# Substitutions in a minibinder against an OST-HTH/LOTUS domain-containing protein

The target is an OST-HTH/LOTUS domain-containing protein from Dysgonomonas.

Target sequence: MGSGDTHETILQKESHIFDEAFDFFEKECVTFSELGFVLKKIYPQYKPRRYGCKTLGAIYEKLDKYEIIQPEKKGASYFVRKK

Starting binder sequence: MTLEEVKEKIRKIFEDYVKEYEKTEDDDKELDLYLSAKKKLLNVLEEGEREGVKYKNPKEAIEAAFNIIDHFYYKSDKESMSEMVDNNFDILLQ

A model of the two together, with the target as the first chain:
């Protein structure tokens, strides 16, 4: 690893905050709205672009332990769960 | 005020939000746009209620309107804006 911090390296180093946000709810399925709320409480300066992402959803897509479930009904909330 | 008028105001809020969101690459500005859009949605729903629109469940109406913005803000998920409003608001008057 000759290069300095990349977006992927930064996400690897800081992925625990996204784990902490998910685990806060102690449930199998957590919506992005719930995750966003907790992240702002525990890490108020978090910014998706720090990780090369435009959205919180893109961050969780890069974290291999999580899957994003698209509801069958259009317009229903997306949620995150552990694989 | 009618439900259709509420729906049209919601469509405009969402369209304006998407246009402004696509112009920015700043996380803080995007958050401000998101929060502003949610406030506008709440104001429209409250105005509709004051002017005679009957929501089956007012709390669910707020959640449905917020969910439209959340799909874009958190996932950049795009659907026809008209279909998104219709799908979420058909439930509101049942």
């Amino acid at each position: 690893m000759g290069s300095g911090d990349t977006h992927e390296t930064i996400l690897q180093k800081e992925s625990h905050i996204f784990d902490e946000a998910f685990d806060f709810f102690e449930k199998e399925c957590v919506t992005f709205s719930e995750l966003g709320f907790v992240l702002k409480k525990i890490y108020p300066q978090y910014k998706p672009r720090r990780y090369g992402c435009k959205t919180l959803g893109a961050i969780y897509e890069k974290l291999d332990k999580y899957e994003i479930i698209q509801p069958e009904k259009k317009g229903a909330s997306y949620f995150v769960r552990k694989k | 005020m009618t439900l259709e008028e509420v729906k049209e105001k919601i469509r405009k809020i969402f369209e304006d939000y998407v246009k402004e969101y696509e112009k920015t690459e700043d996380d803080d500005k995007e958050l401000d746009l998101y929060l502003s859009a949610k406030k506008k949605l709440l104001n429209v729903l409250e105005e509709g209620e004051r002017e005679g629109v009957k929501y089956k469940n007012p709390k669910e109406a707020i959640e449905a309107a917020f969910n439209i913005i959340d799909h874009f803000y958190y996932k950049s998920d795009k659907e026809s804006m008209s279909e998104m409003v219709d799908n979420n608001f058909d439930i509101l008057l049942q």

All structures and outcomes described here are computed predictions, not measurements.

## Round 1: Y21F

The Y21F substitution, in helix 1, reduces predicted binding relative to the starting design. Binder Tyr21 rests against target Lys54, and phenylalanine does the same. The contacts do not explain why losing the hydroxyl matters. Tyr21 is retained.

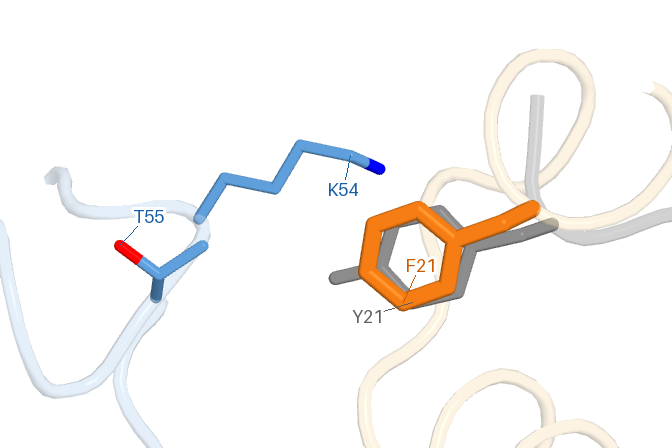
Y21F beside target Lys54 and Thr55, with the old side chain in gray, the new one in orange and target residues in blue. Only one of the repeated predictions is pictured each time, with dashes for its possible hydrogen bonds; the text goes by what most predictions agree on, which may be fewer bonds.

## Round 2: K75L

The K75L form is predicted to perform better than the starting design. In helix 3, binder Lys75 lies against target Phe32 and Tyr78 and forms a salt bridge with target Glu61. Leucine gives up the salt bridge but keeps both aromatic neighbors, suggesting that a nonpolar side chain suits this patch better than a charged one. Among other gains, binder Tyr74 now meets target Gly36. K75L is carried forward.

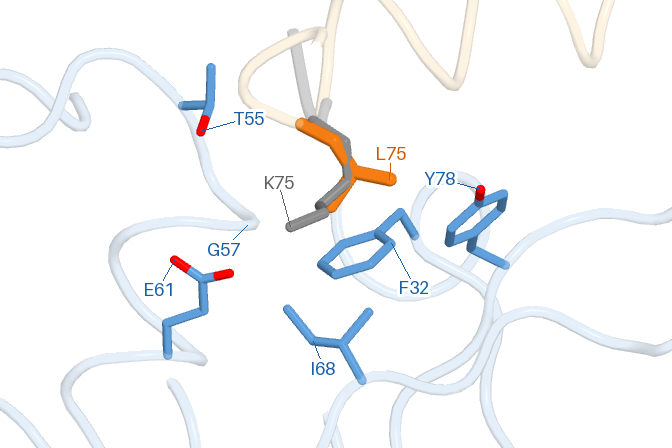
K75L with target residues including Phe32, Glu61 and Tyr78.

## Round 3: E30K, E60G and N67R

Together, E30K, E60G and N67R weaken predicted affinity relative to the best design so far. Reversing the charge of binder Glu30 replaces its salt bridge to target Arg49 with a hydrogen bond to the backbone of target Lys54. Binder Arg67 still bonds to the backbone of target Gly75 but lacks the asparagine's hydrogen bond to target Ser77. Either loss could contribute, as could a helix-loosening glycine at binder position 60, which has no stable target contact. None is kept.

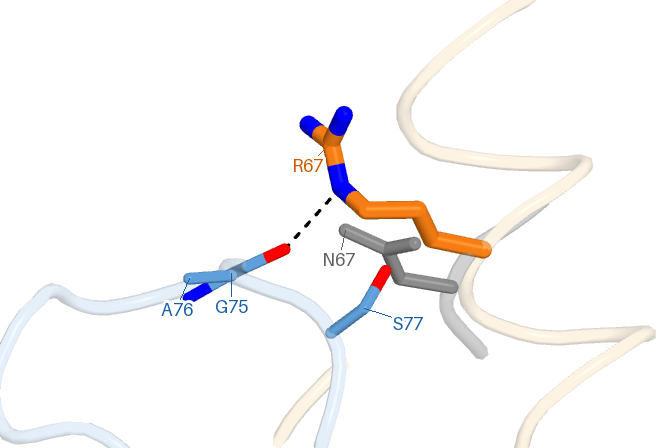
N67R beside target Gly75, Ala76 and Ser77.

## Round 4: E25F, E30F and S76P

Combining E25F, E30F and S76P greatly reduces predicted binding. The variant cannot be placed reliably on the target, so its contacts are unknown. In the best design so far, binder Glu25 and Glu30 both engage target Arg49, and binder Ser76 grazes target Thr55. Phenylalanine cannot reproduce the Glu30 salt bridge, and proline may distort the loop, but the effects cannot be separated. The set is discarded.

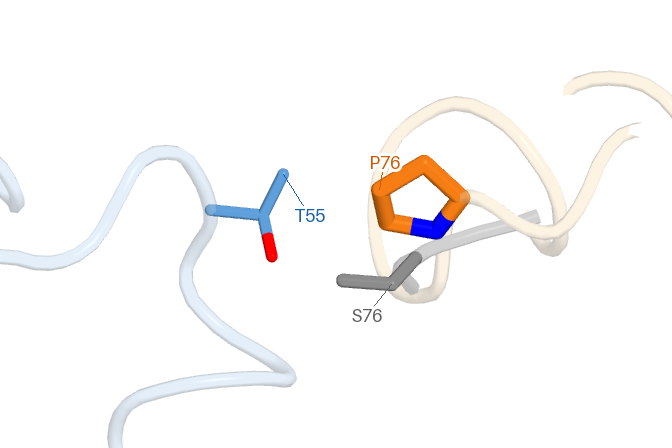
S76P near target Thr55.

## Round 5: L31F

Against the target, the L31F form is predicted to perform on a par with the best design so far. Binder Leu31, in helix 2, touches target Lys40, and the larger ring meets the same residue without finding another partner. Leu31 stays in this round.

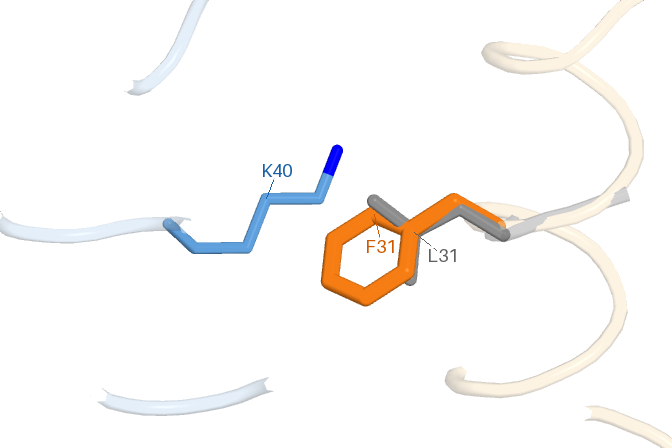
L31F beside target Lys40.

## Round 6: L31F, A64V and S80G

The combination of L31F, A64V and S80G improves predicted affinity. Binder Phe31 again lies against target Lys40, binder Val64 brushes target Gly75 where alanine had no lasting contact, and binder position 80 remains off the interface. Target Gly75 also gains packing from binder Met84 while losing it from binder Asn67. Because L31F alone is neutral, the benefit presumably involves A64V, S80G or their interplay with it. All three are carried forward.

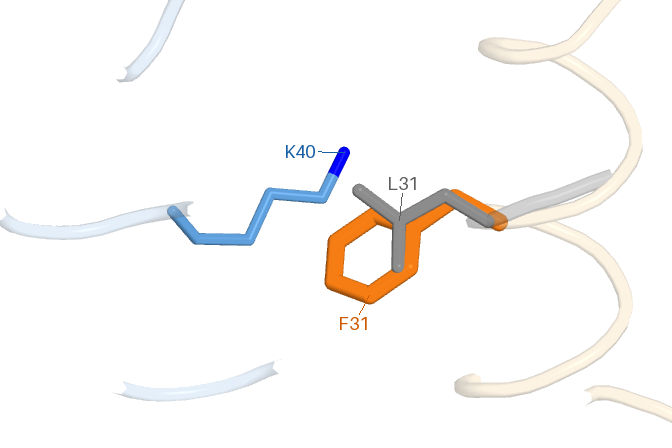
L31F, one of this round's substitutions, with target Lys40.

## Round 7: E51K

Relative to the best design so far, E51K does essentially nothing to predicted binding. Binder position 51, in helix 2, makes no lasting target contact as either glutamate or lysine, which probably explains why the charge reversal is tolerated. Glu51 is retained.

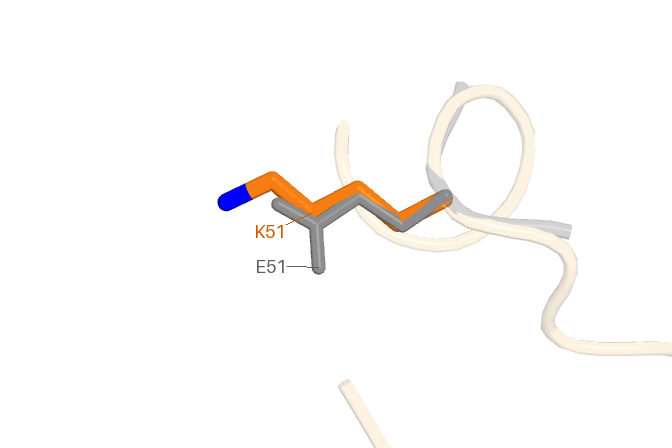
E51K, with no target residue near enough to be drawn.

## Round 8: N87E

The N87E form is expected to bind about as well as the best design so far. Binder Asn87, in helix 4, has no stable partner in that design, and glutamate only skims target Lys74. Despite the opposite charges, no salt bridge appears. The substitution is not adopted in this round.

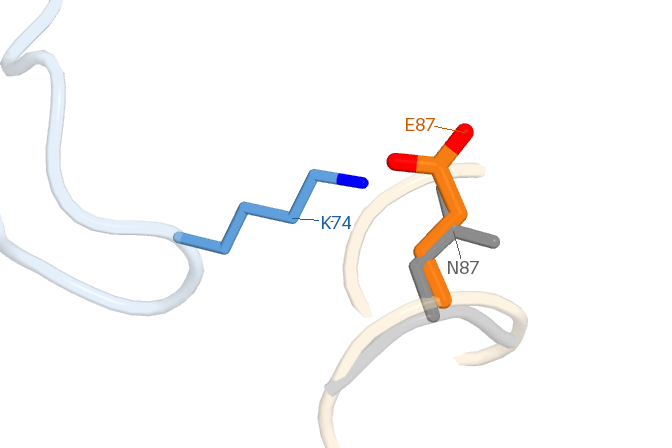
N87E near target Lys74.

## Round 9: K38R, S76N and N87E

Introducing K38R, S76N and N87E improves predicted affinity. Whereas binder Lys38 has no lasting contact, Arg38 lies against target Phe37, and binder Tyr34 and Leu35 join it there. The flat guanidinium group of arginine suits an aromatic ring and may help seat helix 2. Binder Asn76 settles against target Lys54, which serine only brushed, while binder Glu87 has no stable partner. The cluster around Phe37 is a plausible cause, although neither K38R nor S76N is tested alone. All three are carried forward.

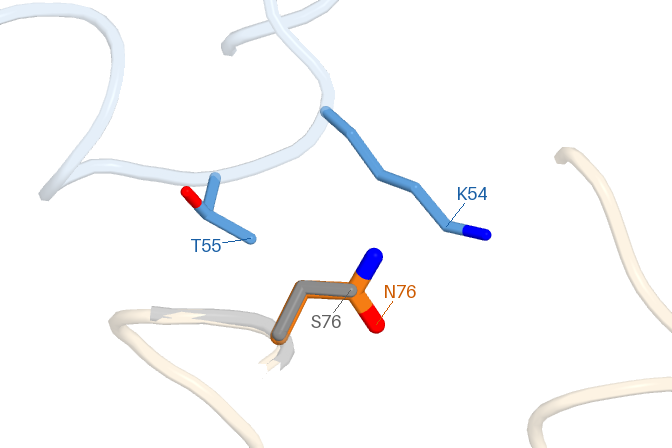
S76N beside target Lys54 and Thr55.

## Round 10: D27P

D27P greatly reduces predicted binding relative to the best design so far. Binder Asp27, early in helix 2, nestles against target Lys47, Pro48 and Arg49, forming a salt bridge with Arg49 and a hydrogen bond to its backbone. Proline keeps none of these interactions, and binder Tyr34 also leaves target Phe37. This single substitution marks position 27 as a likely anchor, though proline may alter the backbone as well. Asp27 is retained.

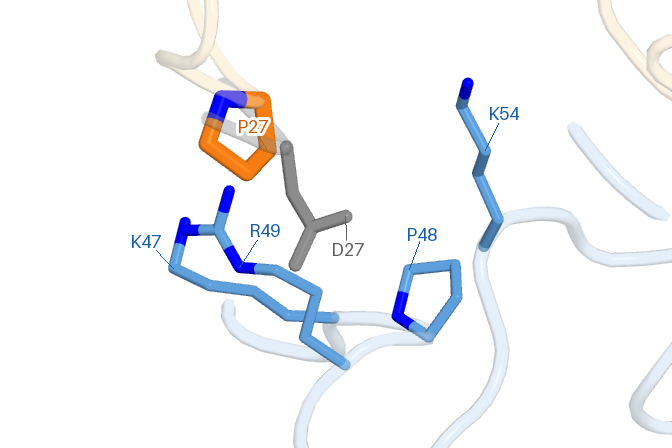
D27P with target Lys47, Pro48, Arg49 and Lys54.

## Round 11: E25F, R38P and L75Y

The form carrying E25F, R38P and L75Y is predicted to perform far worse than the best design so far. No dependable binding arrangement emerges. Proline removes the binder arginine that meets target Phe37 and probably disrupts helix 2, while tyrosine may be too bulky where binder Leu75 meets target Phe32 and Tyr78. E25F, also present in round 4, could contribute too. None is kept.

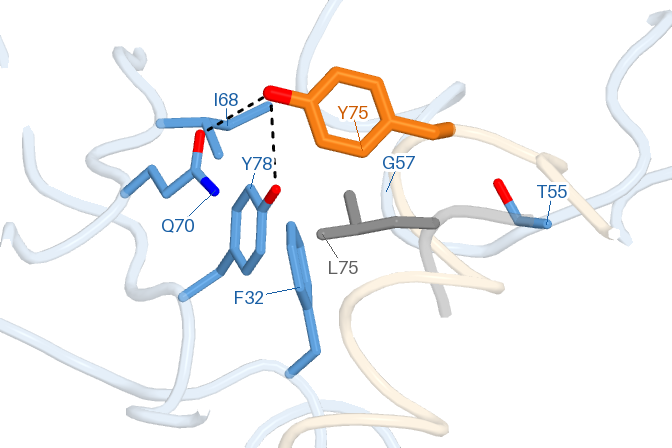
L75Y with target residues including Phe32, Ile68 and Tyr78.

## Round 12: D27N, R38G and H71K

Together, D27N, R38G and H71K sharply weaken predicted affinity. Binder Asn27 still touches target Lys47 and Pro48 but loses every interaction with target Arg49, suggesting that the shape of aspartate is insufficient without its charge. With glycine at binder position 38, that residue, Tyr34 and Leu35 all lose target Phe37. Binder Lys71 keeps the histidine's contact with target Tyr78 and adds a hydrogen bond, apparently too little to compensate. The set is discarded.

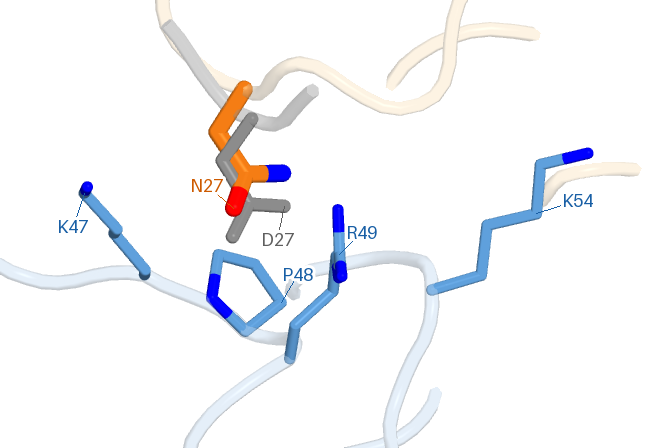
D27N with target Lys47, Pro48, Arg49 and Lys54.

## Round 13: T24E, D27W and N67Y

Combining T24E, D27W and N67Y greatly reduces predicted binding. Binder Trp27 spreads over target Tyr46, Lys47 and Pro48, but target Arg49 loses its contacts with binder positions 24, 25 and 27. Binder Tyr67 lies along target Gly75, Ala76 and Tyr78 without the hydrogen bonds of Asn67. Aromatic bulk seems a poor replacement for these polar interactions, even with a new salt bridge between binder Asp28 and target Lys40. None is kept.

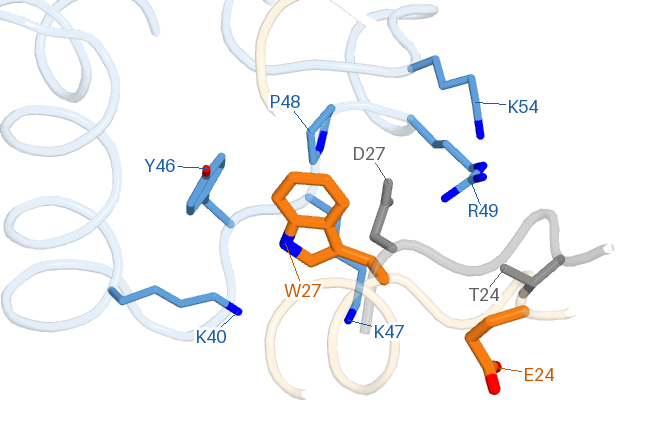
D27W and T24E with target residues including Tyr46, Lys47, Pro48 and Arg49.

## Round 14: E25D, R38E and V64I

The form with E25D, R38E and V64I is predicted to perform worse than the best design so far. Binder Asp25 exchanges a backbone hydrogen bond to target Arg49 for a salt bridge, and binder Ile64 meets target Gly75 as valine does. Binder Glu38, however, makes no lasting contact, and binder Tyr34 and Leu35 again leave target Phe37. That loss is the most visible explanation, although R38E is not isolated. The set is discarded.

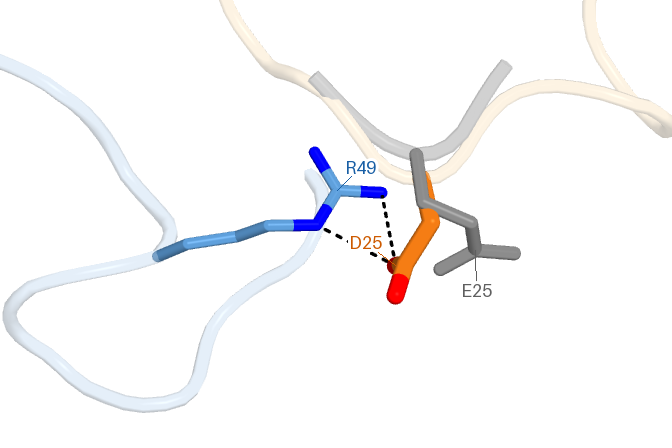
E25D beside target Arg49.

## Round 15: E25A

E25A leaves predicted affinity essentially as it is. This binder loop residue hydrogen-bonds to target Arg49 through its own backbone, which alanine also supplies. The glutamate side chain therefore appears dispensable, but removing it brings no gain, and Glu25 stays.

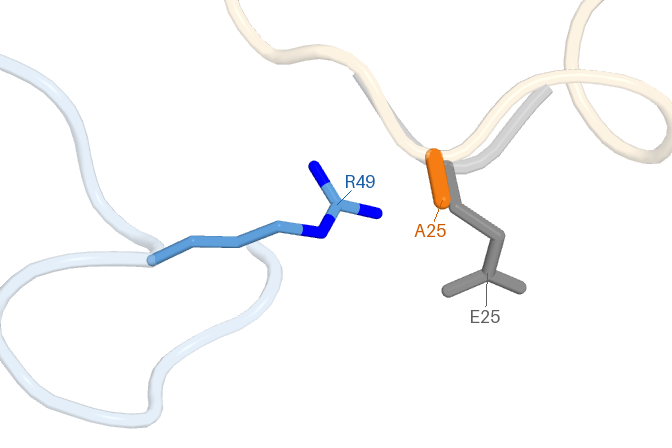
E25A beside target Arg49.

## Round 16: H71E

Relative to the best design so far, H71E has essentially no effect on predicted binding. Binder His71, in helix 3, rests against target Tyr78, and glutamate preserves the contact, which seems not to require the imidazole ring. His71 is retained.

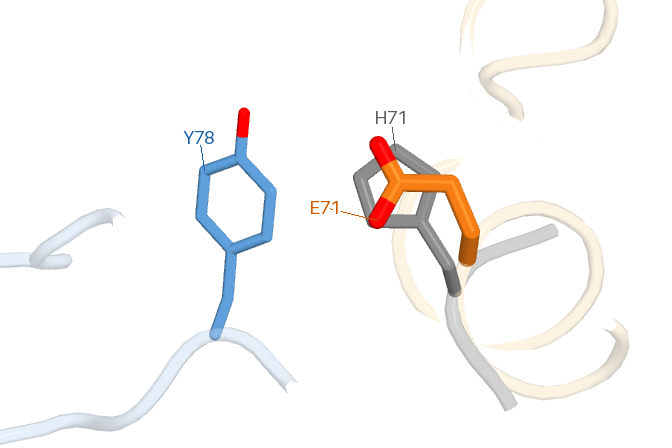
H71E beside target Tyr78.

## Round 17: N67T, Y74K and L75F

The form carrying N67T, Y74K and L75F is predicted to perform far worse than the best design so far. Its position on the target is too uncertain to assign contacts. Before substitution, binder Tyr74 fits against target Phe32, Ser33, Gly36 and Leu56, with its backbone bonded to target Thr55 and Gly57. Replacing that ring with a flexible, charged lysine is a likely cause, but altering the hydrogen-bonding Asn67 or enlarging Leu75 of the binder may also matter. None is kept.

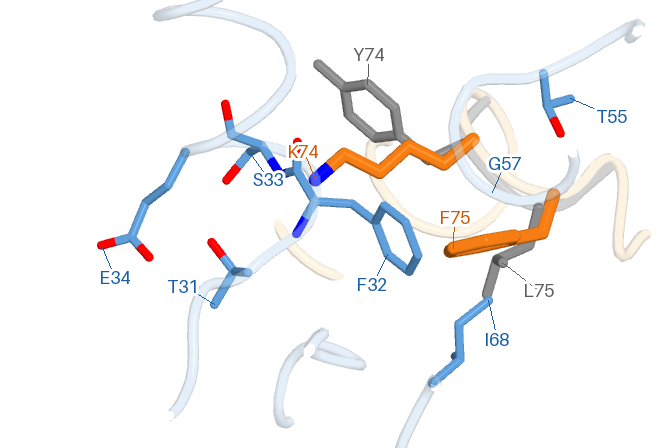
L75F and Y74K laid onto the earlier design's pose, with target residues including Phe32, Ser33, Thr55 and Gly57.

## Round 18: F31Y, R38M and N88E

The combination of F31Y, R38M and N88E weakens predicted affinity. Binder Phe31 reaches both target Phe37 and Lys40 in the best design so far, whereas tyrosine keeps only Lys40. Binder positions 34, 35 and 38 also lose Phe37, so a nonpolar methionine does not appear to stand in for arginine. Binder Glu88 stays against target Lys74 but lacks the asparagine's hydrogen bond to the backbone of target Gly75. Either site could account for the decline, and the set is discarded.

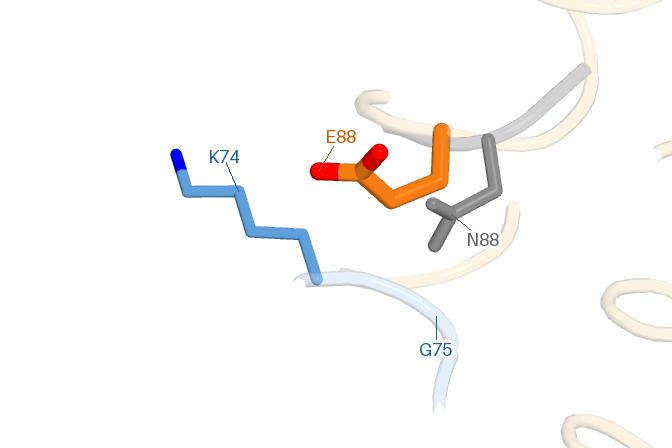
N88E beside target Lys74 and Gly75.

## Round 19: E25Q

E25Q does essentially nothing to predicted binding. Binder Gln25 keeps the backbone hydrogen bond to target Arg49 and adds one from its side chain, without evident benefit. As with alanine, the backbone interaction seems to suffice. Glu25 is retained.

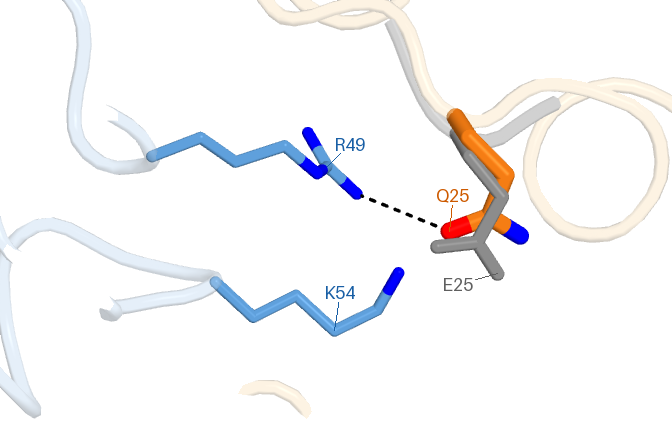
E25Q with target Arg49 and Lys54.

## The final design and what the predictions favor

The best design overall comes from round 9 and carries L31F, K38R, A64V, K75L, S76N, S80G and N87E. It is predicted to bind far better than the starting design, and its interface is modeled with confidence.

Final binder sequence: MTLEEVKEKIRKIFEDYVKEYEKTEDDDKEFDLYLSARKKLLNVLEEGEREGVKYKNPKEAIEVAFNIIDHFYYLNDKEGMSEMVDENFDILLQ

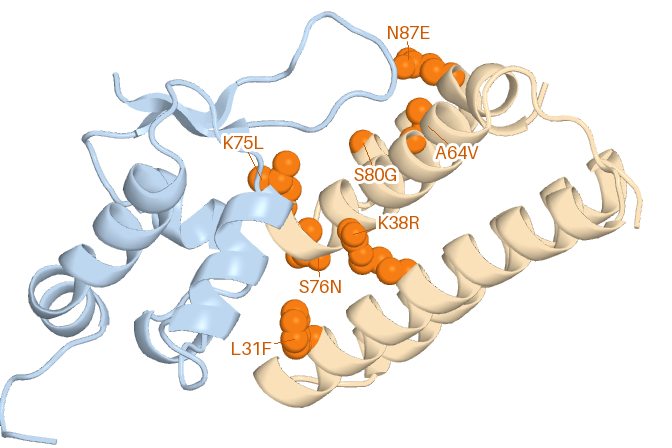
The final complex, with the target in pale blue, the binder in pale orange and side chains that differ from the start as orange spheres.

The predictions favor acidic residues facing the basic stretch from target Lys47 to Arg49. Binder Asp27 is central, supported by salt bridges from Asp28 and Glu30, and every variant that replaces it fares far worse. Nearby, target Lys54 is met by binder Asn76 and Tyr21, where tyrosine is preferred to phenylalanine.

Around target Phe32 and Tyr78, the favored binder has an aromatic Tyr74 and an aliphatic Leu75, the latter preferred to lysine even at the cost of a salt bridge. Target Phe37 is best covered by binder Phe31, Tyr34, Leu35 and Arg38, and arginine is the only residue tried at position 38 that is seen to hold this contact. Along the target loop from Lys74 to Ser77, the predictions favor the hydrogen-bonding amides of binder Asn67 and Asn88. The evidence for binder positions 30, 38, 67, 74, 76 and 88 comes from combined substitutions and is correspondingly less certain.

Little is predicted to come of alanine or glutamine at binder position 25, lysine at 51, or glutamate at 71 or 87. The predictions disfavor variants that remove the acids facing target Arg49, put proline at the interface, trade polar anchors for bulky rings, replace binder Tyr74 with lysine or uncover target Phe37.